Researcher: The target is the adenine nucleotide alpha hydrolases-like protein from Rhizoclosmatium globosum.

Target sequence: MPEQNAIPTVTATDTEPRRTIAIAIDSSKYSAHAFQFALDNYLKPTDYVALINVQQYQSTVHKARSPPADTATPMEESYDILEKYSKILKAKHYECKEVFIHPNEISVKESVVRAVATLKADALIIGSRGEAASRSALGSVSDYCAHYCQCPVLIARPNEEDSEAGLTAA

Starting minibinder: MSKEERIAMLKEMWRILKQLKRMGLDAEEVAEFKAAIREMERGNASKGELEELLRQLEEAIKKLQQ

Co-folded model of the target and the binder:
């Protein structure tokens, strides 16, 4: 009788490669919404999560003067954002890593596509817009990723009126 | 030194400081290292200055691992 217990084979077959899920994050409410959407609706407990942040530049007004010594630098701000989200993932028992990217003459959108490719991510989750405001229904970064990433791209959009009341301050 | 090499060294400094914080480095020492790394990122530090700060950060890890 080859009626095998399903339970005994679970450990051997459960070692199959897990998914790598990339999530693009910045300081915007749109990336916060996309991250929460992934937690609530997309991530599996076994997923490996790669948090991607591309360094943003500070205001040109502050660049014209030496900032106070206790002011965070752009690179420090990027690592703070990555740490914020990785702590949430770790508290929920996900394995994750922080992927910091200095853009170095490469656009934010191209930097994200390259990181996703380098990670060999099985999917990218990204907000509809980023830190830079845009009038388009879809921000330039998410639009570019949808066209050029070689993996599935999930663009999380908040529900309009009801969700945005919850996104603006809290 | 190249822009890419400088970026890589600064990335490593911030990574090590984060590790030191997790290992329980005293808050005043964290603040001192943080201020030093900020100055390296903002200034025109030589390769030698960057290498010296990186060495100090690595030494701090070794002391905490004892």
């Amino acid at each position: 009788m080859p009626e095998q217990n399903a339970i005994p084979t679970v450990t051997a077959t459960d070692t199959e490669p897990r998914r790598t899920i990339a999530i693009a994050i910045d300081s915007s409410k749109y990336s916060a919404h996309a991250f929460q959407f992934a937690l609530d609706n997309y991530l599996k407990p076994t997923d490996y999560v790669a948090l991607i942040n591309v360094q943003q530049y500070q205001s040109t007004v502050h660049k014209a003067r030496s900032p106070p010594a206790d002011t965070a630098t752009p690179m420090e701000e990027s690592y703070d954002i990555l740490e914020k989200y990785s702590k949430i993932l770790k508290a929920k028992h996900y394995e994750c890593k922080e992927v910091f990217i200095h853009p170095n003459e490469i656009s934010v959108k191209e930097s994200v596509v390259r990181a996703v490719a380098t990670l060999k991510a099985d999917a990218l989750i990204i907000g509809s817009r980023g830190e830079a405001a845009s009038r388009s229904a879809l921000g330039s970064v998410s639009d570019y990723c949808a066209h050029y990433c070689q993996c599935p791209v999930l663009i999380a959009r908040p529900n309009e009126e009801d969700s945005e009341a919850g996104l603006t301050a809290a | 030194m190249s822009k890419e090499e400088r970026i890589a060294m600064l990335k490593e400094m911030w990574r090590i400081l984060k590790q030191l914080k997790r290992m329980g480095l005293d808050a005043e020492e964290v603040a001192e290292f943080k201020a030093a790394i900020r100055e390296m990122e903002r200034g025109n530090a030589s390769k030698g200055e960057l290498e010296e700060l990186l060495r100090q950060l690595e030494e701090a890890i070794k002391k905490l691992q004892q």

Modeller: All structures and binding changes here are computed predictions, not measurements.

Researcher: The first step changes the binder by Lys11→Gln and Leu20→Val. Lys11 rests against the target's Met75 and Phe100, while Leu20 has no consistent partner on the target. What happens?

Modeller: The pair is expected to enhance affinity, and this design becomes the parent for further changes. Gln11 touches the same residues and Val20 stays off the target, so the contacts don't explain the gain.

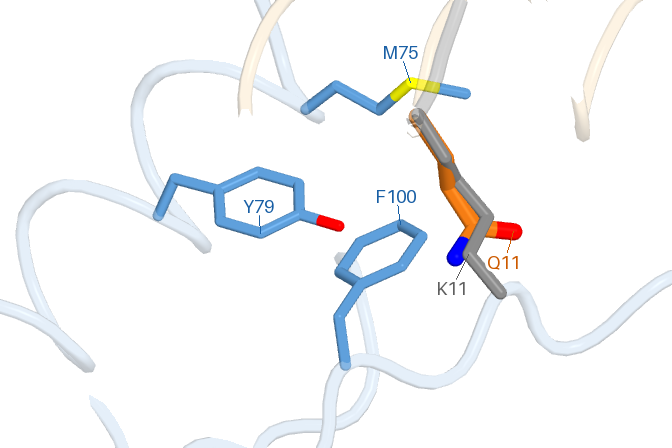
Binder Lys11→Gln, with the old side chain gray, the new one orange, and target Met75, Tyr79 and Phe100 blue. The close-ups each come from a single predicted structure, whose polar contacts are dashed; some don't hold up in repeat predictions, and the text doesn't count them.

Researcher: What about Leu17→Ile and Lys18→Tyr? Leu17 makes no lasting target contact; Lys18 touches target Tyr79 and Glu83 and forms a salt bridge with Glu98.

Modeller: Expected affinity is enhanced, and both changes carry forward. Tyr18 lies against target Tyr79, Asp80 and Glu83, hydrogen bonding to Asp80, and binder Lys21 gains a salt bridge with Glu83. A ring with a hydroxyl may suit this aromatic, acidic helix face, though Ile17 could contribute from outside the interface.

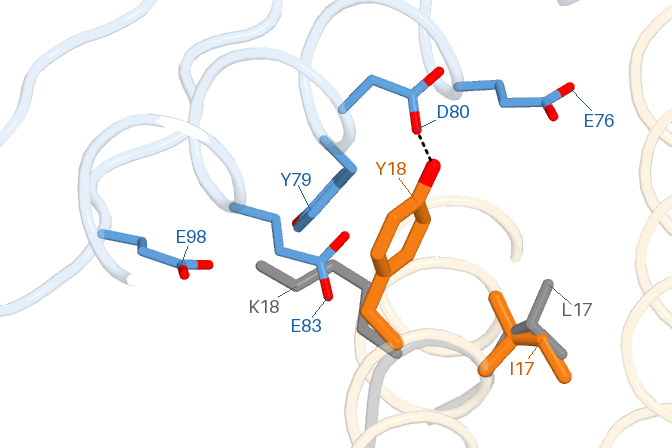
Binder Lys18→Tyr and Leu17→Ile, with target Tyr79, Asp80, Glu83 and Glu98.

Researcher: Next are Arg22→Asp and Arg42→Tyr. Arg22 sits near the target's similarly charged Lys90. Arg42 touches target Thr73 and hydrogen bonds to the backbone of Ala69 and Thr71.

Modeller: Predicted affinity is essentially unchanged, so the parent stays. Asp22 meets another like charge, target Glu83. Tyr42 leans on target Pro67 and Thr73 and bonds to the Ala72 backbone, perhaps trading one hold on this loop for a comparable one.

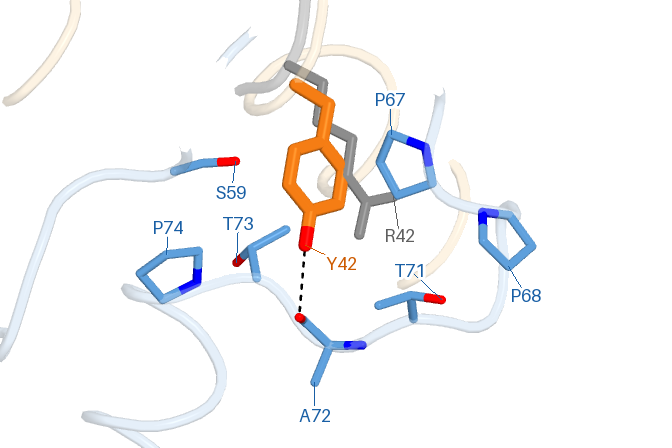
Binder Arg42→Tyr, with target Pro67, Thr71, Ala72 and Thr73.

Researcher: And Leu10→Met with Arg15→Gly? In the binder's first helix, Leu10 touches target Met75 and Arg15 touches target Tyr79.

Modeller: Affinity is expected to hold level, and neither change is kept. Met10 still meets Met75. Gly15 only grazes Tyr79, and binder Gln11 exchanges its packing there for a backbone hydrogen bond. The long side chain at 15 seems dispensable.

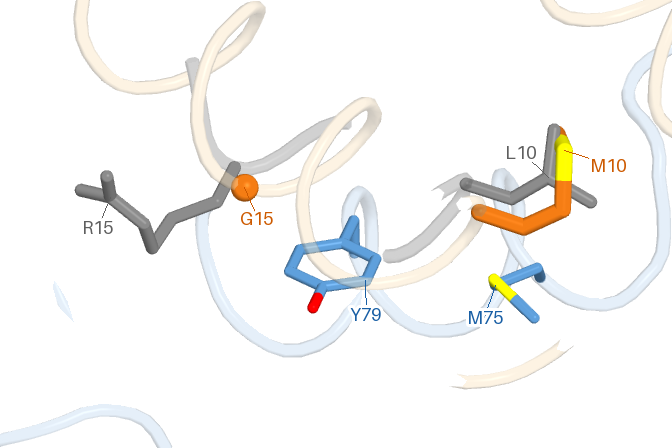
Binder Leu10→Met and Arg15→Gly, with target Met75 and Tyr79.

Researcher: How do Gln11→Phe and Arg42→Phe fare? In the parent, Gln11 contacts target Tyr79 and Phe100, and Arg42 bonds to the target loop's backbone.

Modeller: They are expected to reduce affinity sharply. Phe11 contacts target Gln55, Met75, His102 and Pro103, while binder Ile7 leaves Met75 and His102 for target Tyr57. Phe42 touches the loop without hydrogen bonds. Either crowding at 11 or the missing bonds at 42 could be responsible.

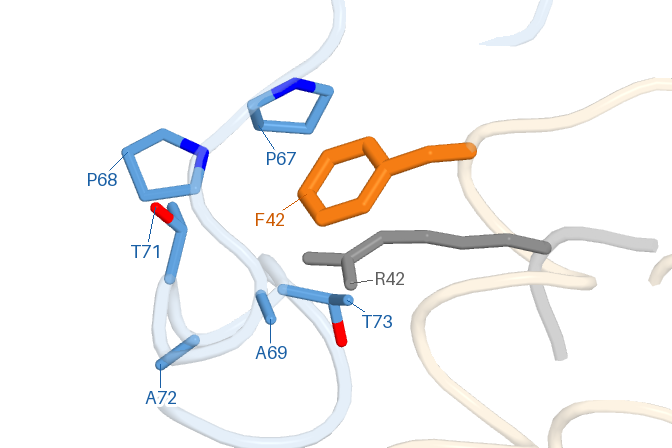
Binder Arg42→Phe, with target Pro67, Ala69, Thr71 and Thr73.

Researcher: Consider Tyr18→Phe, Lys34→Glu and Glu41→Arg. Tyr18 bonds to target Asp80, Lys34 pairs with target Glu76, and Glu41 hydrogen bonds to target Thr73 and the Met75 backbone.

Modeller: A large reduction in affinity is expected, and the binder cannot be placed reliably. The lost hydroxyl, an acid facing Glu76 and the lost hydrogen bond acceptor at 41 are all plausible causes that this step cannot separate.

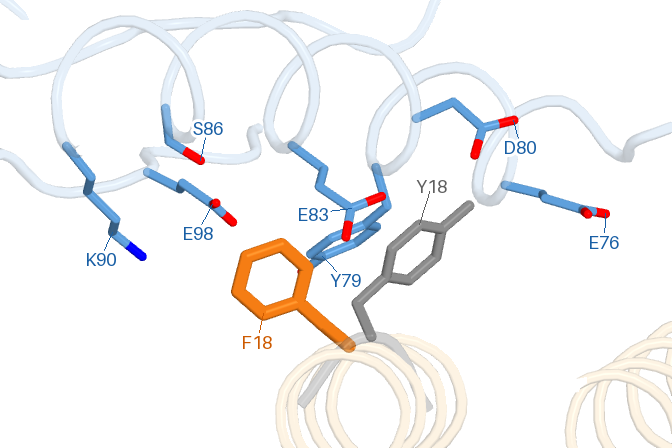
Binder Tyr18→Phe laid onto the parent's pose, with target Tyr79, Asp80 and Glu83.

Researcher: What of Ile7→Gln, Tyr18→Leu and Arg38→Leu? Ile7 touches target Met75 and His102, and Tyr18 lies along the target helix. Arg38 contacts target Asp70 and Thr73 and forms a salt bridge with Glu76.

Modeller: Expected affinity is greatly reduced, with no trustworthy bound arrangement. Leucine can supply neither the hydrogen bond nor the salt bridge, and glutamine makes a hydrophobic contact polar, so each change may cost something.

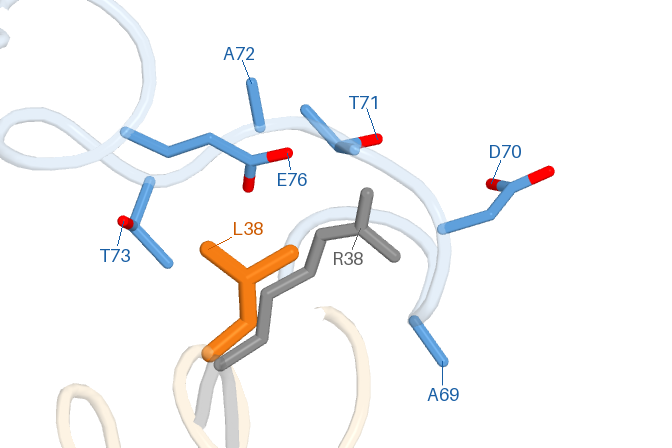
Binder Arg38→Leu laid onto the parent's pose, with target Asp70, Thr73 and Glu76.

Researcher: Then Lys34→Arg and Arg38→Glu, in the second helix. Both old residues form salt bridges with target Glu76.

Modeller: Together they are expected to reduce affinity severely, and the binder's position becomes uncertain. Glu38 would bring negative charge toward target Asp70 and Glu76, making repulsion a likely explanation.

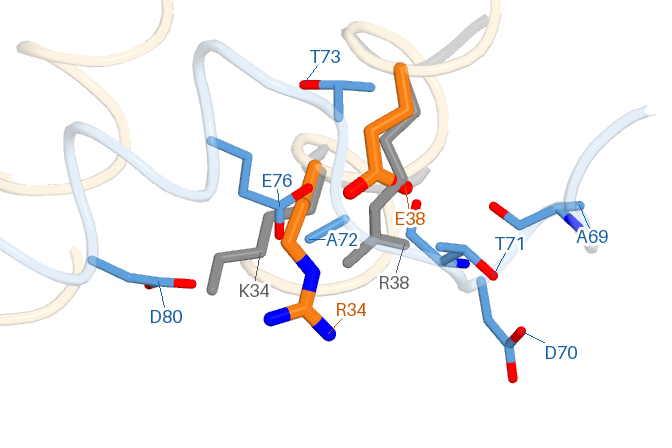
Binder Arg38→Glu and Lys34→Arg laid onto the parent's pose, with target Asp70, Glu76 and Asp80.

Researcher: Suppose Lys34→Arg comes with Glu4→Phe instead. Lys34 has its bridge to target Glu76, and Glu4 just brushes target Asn104.

Modeller: Little difference in affinity is predicted, and the parent remains. Arg34 bridges to both target Glu76 and Asp80, while Phe4 finds no regular partner. Arginine appears tolerated at 34, which points to Arg38→Glu as the previous step's problem.

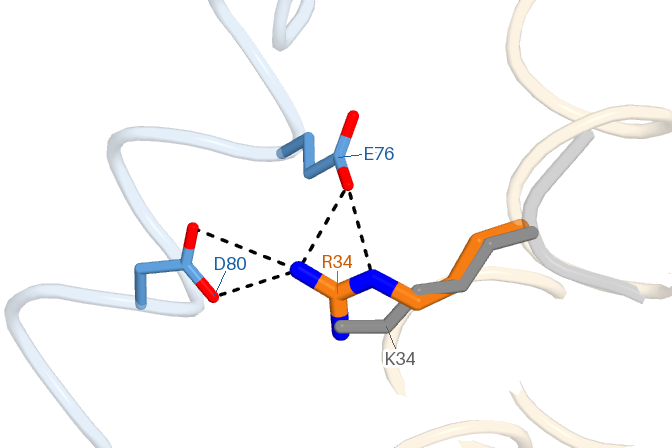
Binder Lys34→Arg, with target Glu76 and Asp80.

Researcher: What follows from Arg22→Tyr and Lys34→Gln? Arg22 is near target Lys90, and Lys34 pairs with target Glu76.

Modeller: This step is expected to reduce affinity. Tyr22 makes no stable contact, Gln34 hardly reaches Glu76, and the losses elsewhere include binder Lys21's bridge to target Glu83. Removing positive charges opposite a largely acidic face may be the cause.

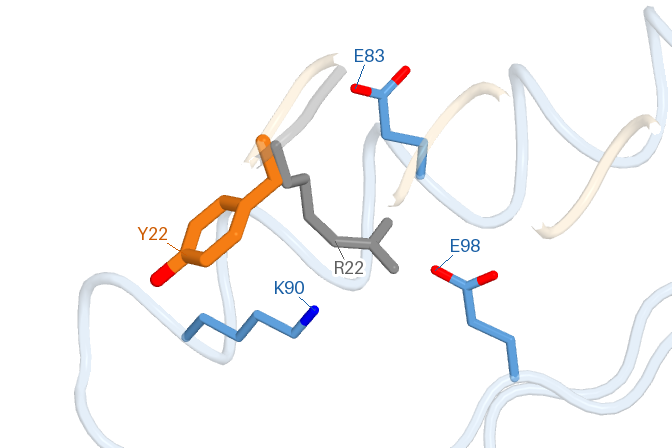
Binder Arg22→Tyr, with target Glu83, Lys90 and Glu98.

Researcher: And Trp14→Lys with Arg42→Ser? Trp14 nestles against target Met75, Glu76 and Tyr79; Arg42 bonds to the backbone of target Ala69 and Thr71.

Modeller: Predicted affinity is steeply reduced, and no dependable complex emerges. Lysine lacks tryptophan's broad nonpolar face, and serine is probably too short to make arginine's bonds to the loop. Both could matter.

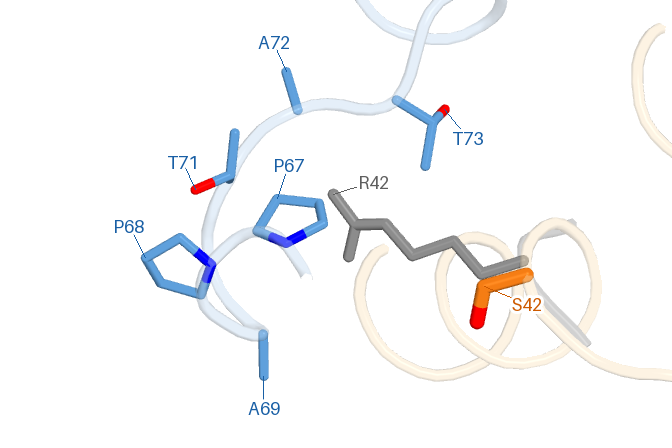
Binder Arg42→Ser laid onto the parent's pose, with target Ala69, Thr71 and Thr73.

Researcher: How about Arg38→Lys and Glu41→Lys? Arg38 bridges to target Glu76, and Glu41 bonds to target Thr73 and the Met75 backbone.

Modeller: They are expected to reduce affinity heavily, leaving the binding geometry unresolved. Lysine keeps the charge at 38 but lacks arginine's flat, branched tip. At 41 it cannot accept hydrogen bonds as glutamate does. How the loss divides is unclear.

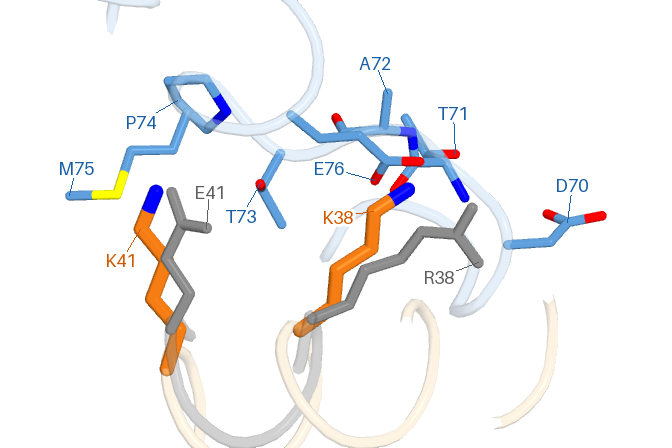
Binder Glu41→Lys and Arg38→Lys laid onto the parent's pose, with target Asp70, Thr73, Met75 and Glu76.

Researcher: Take Ile7→Glu and Arg38→Trp. Ile7 sits against target Met75 and His102, and Arg38 against target Asp70, Thr73 and Glu76.

Modeller: Much reduced affinity is expected, without a credible placement for the binder. A charge beside Met75 may be unfavorable, and bulky, neutral tryptophan cannot replace the salt bridge.

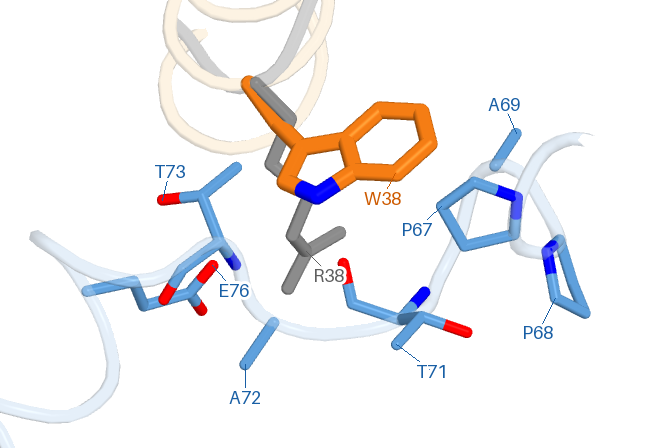
Binder Arg38→Trp laid onto the parent's pose, with target Thr71, Thr73 and Glu76.

Researcher: What if Gln11→Phe is combined with Trp14→Lys? Gln11 touches target Tyr79 and Phe100, and Trp14 covers target Met75, Glu76 and Tyr79.

Modeller: The combination is expected to reduce affinity greatly. The binder adopts a different pose, with Phe11 against target residues including Tyr42, Ile125 and Leu154, and Lys14 against target Pro152. This suggests that the original site no longer holds it well.

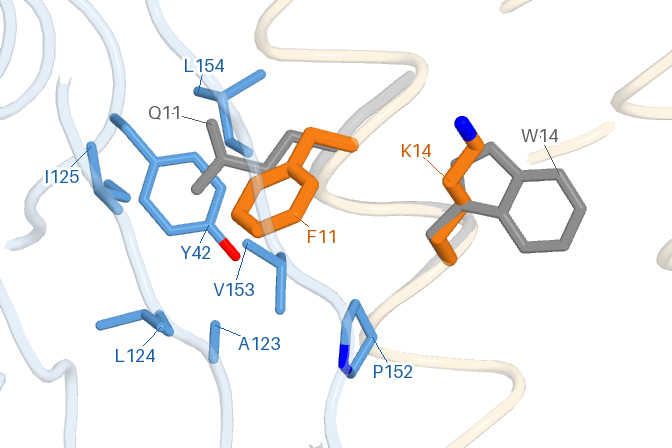
Binder Gln11→Phe and Trp14→Lys, with the parent laid onto the new pose beside target Tyr42, Ile125, Pro152 and Leu154.

Researcher: Now Lys3→Met and Glu41→Lys. Lys3 only skims target Asn104, while Glu41 has its hydrogen bonds to target Thr73 and Met75.

Modeller: Expected affinity is reduced. Met3 has no lasting contact, and Lys41 touches Thr73 without those bonds. Binder Arg42 also loses its bond to target Thr71. Position 41 is the likelier cause, since a carboxylate suits the exposed backbone amides at the start of a helix, where Met75 sits.

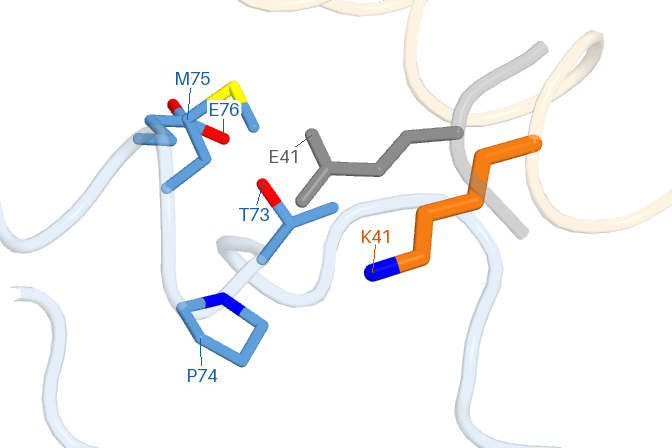
Binder Glu41→Lys, with target Thr73, Pro74, Met75 and Glu76.

Researcher: What do Leu10→Ile, Arg15→Ser and Glu28→Lys give? Leu10 touches target Met75, Arg15 touches target Tyr79, and Glu28 has no regular target contact.

Modeller: They are expected to enhance affinity, and all three are kept. Ile10 and Ser15 retain the same partners and Lys28 stays off the target, so the contacts offer no clear reason, and no single change can be credited.

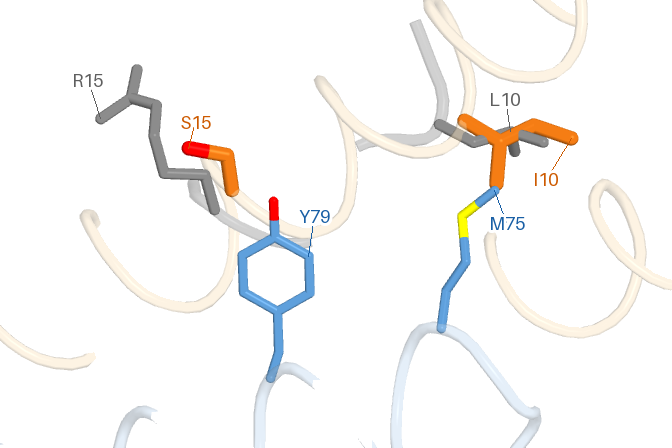
Binder Leu10→Ile and Arg15→Ser, with target Met75 and Tyr79.

Researcher: Which design is best overall?

Modeller: The one combining Leu10→Ile, Lys11→Gln, Arg15→Ser, Leu17→Ile, Lys18→Tyr, Leu20→Val and Glu28→Lys. Together these are expected to enhance affinity greatly over the start, and the interface is predicted with confidence.

Its sequence: MSKEERIAMIQEMWSIIYQVKRMGLDAKEVAEFKAAIREMERGNASKGELEELLRQLEEAIKKLQQ

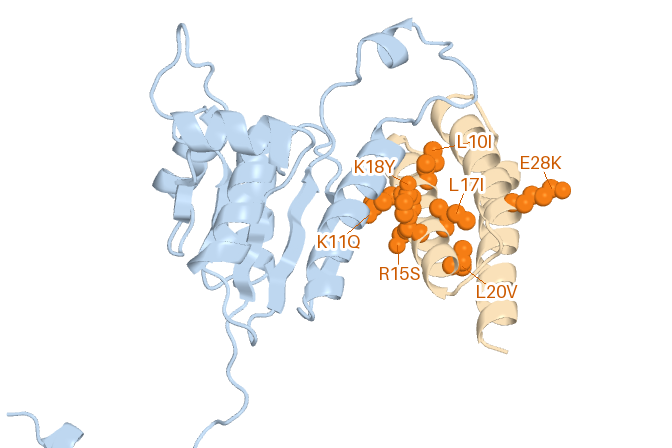
The final complex, with the target pale blue, the binder pale orange, and side chains that differ from the start as orange spheres.

Researcher: So what does this target want from a binder?

Modeller: Changes always come in groups here, so preferences at single positions are inferences. On the binder's first helix, the predictions favor hydrophobic Ile7, Ile10 and Trp14 around target Met75, Gln11 against target Tyr79 and Phe100, and Tyr18 bonding to target Asp80. A small residue suffices at 15.

On the second helix, they favor Arg38 facing target Asp70 and Glu76, a positive charge at 34, and Glu41 accepting hydrogen bonds from target Thr73 and the Met75 backbone. At 42 they favor a side chain that can bond to the target loop's backbone, as arginine and tyrosine do.

They disfavor variants with lysine at 14, phenylalanine at 11, glutamine or glutamate at 7, a positive charge at 41, or any of the tried replacements for Arg38.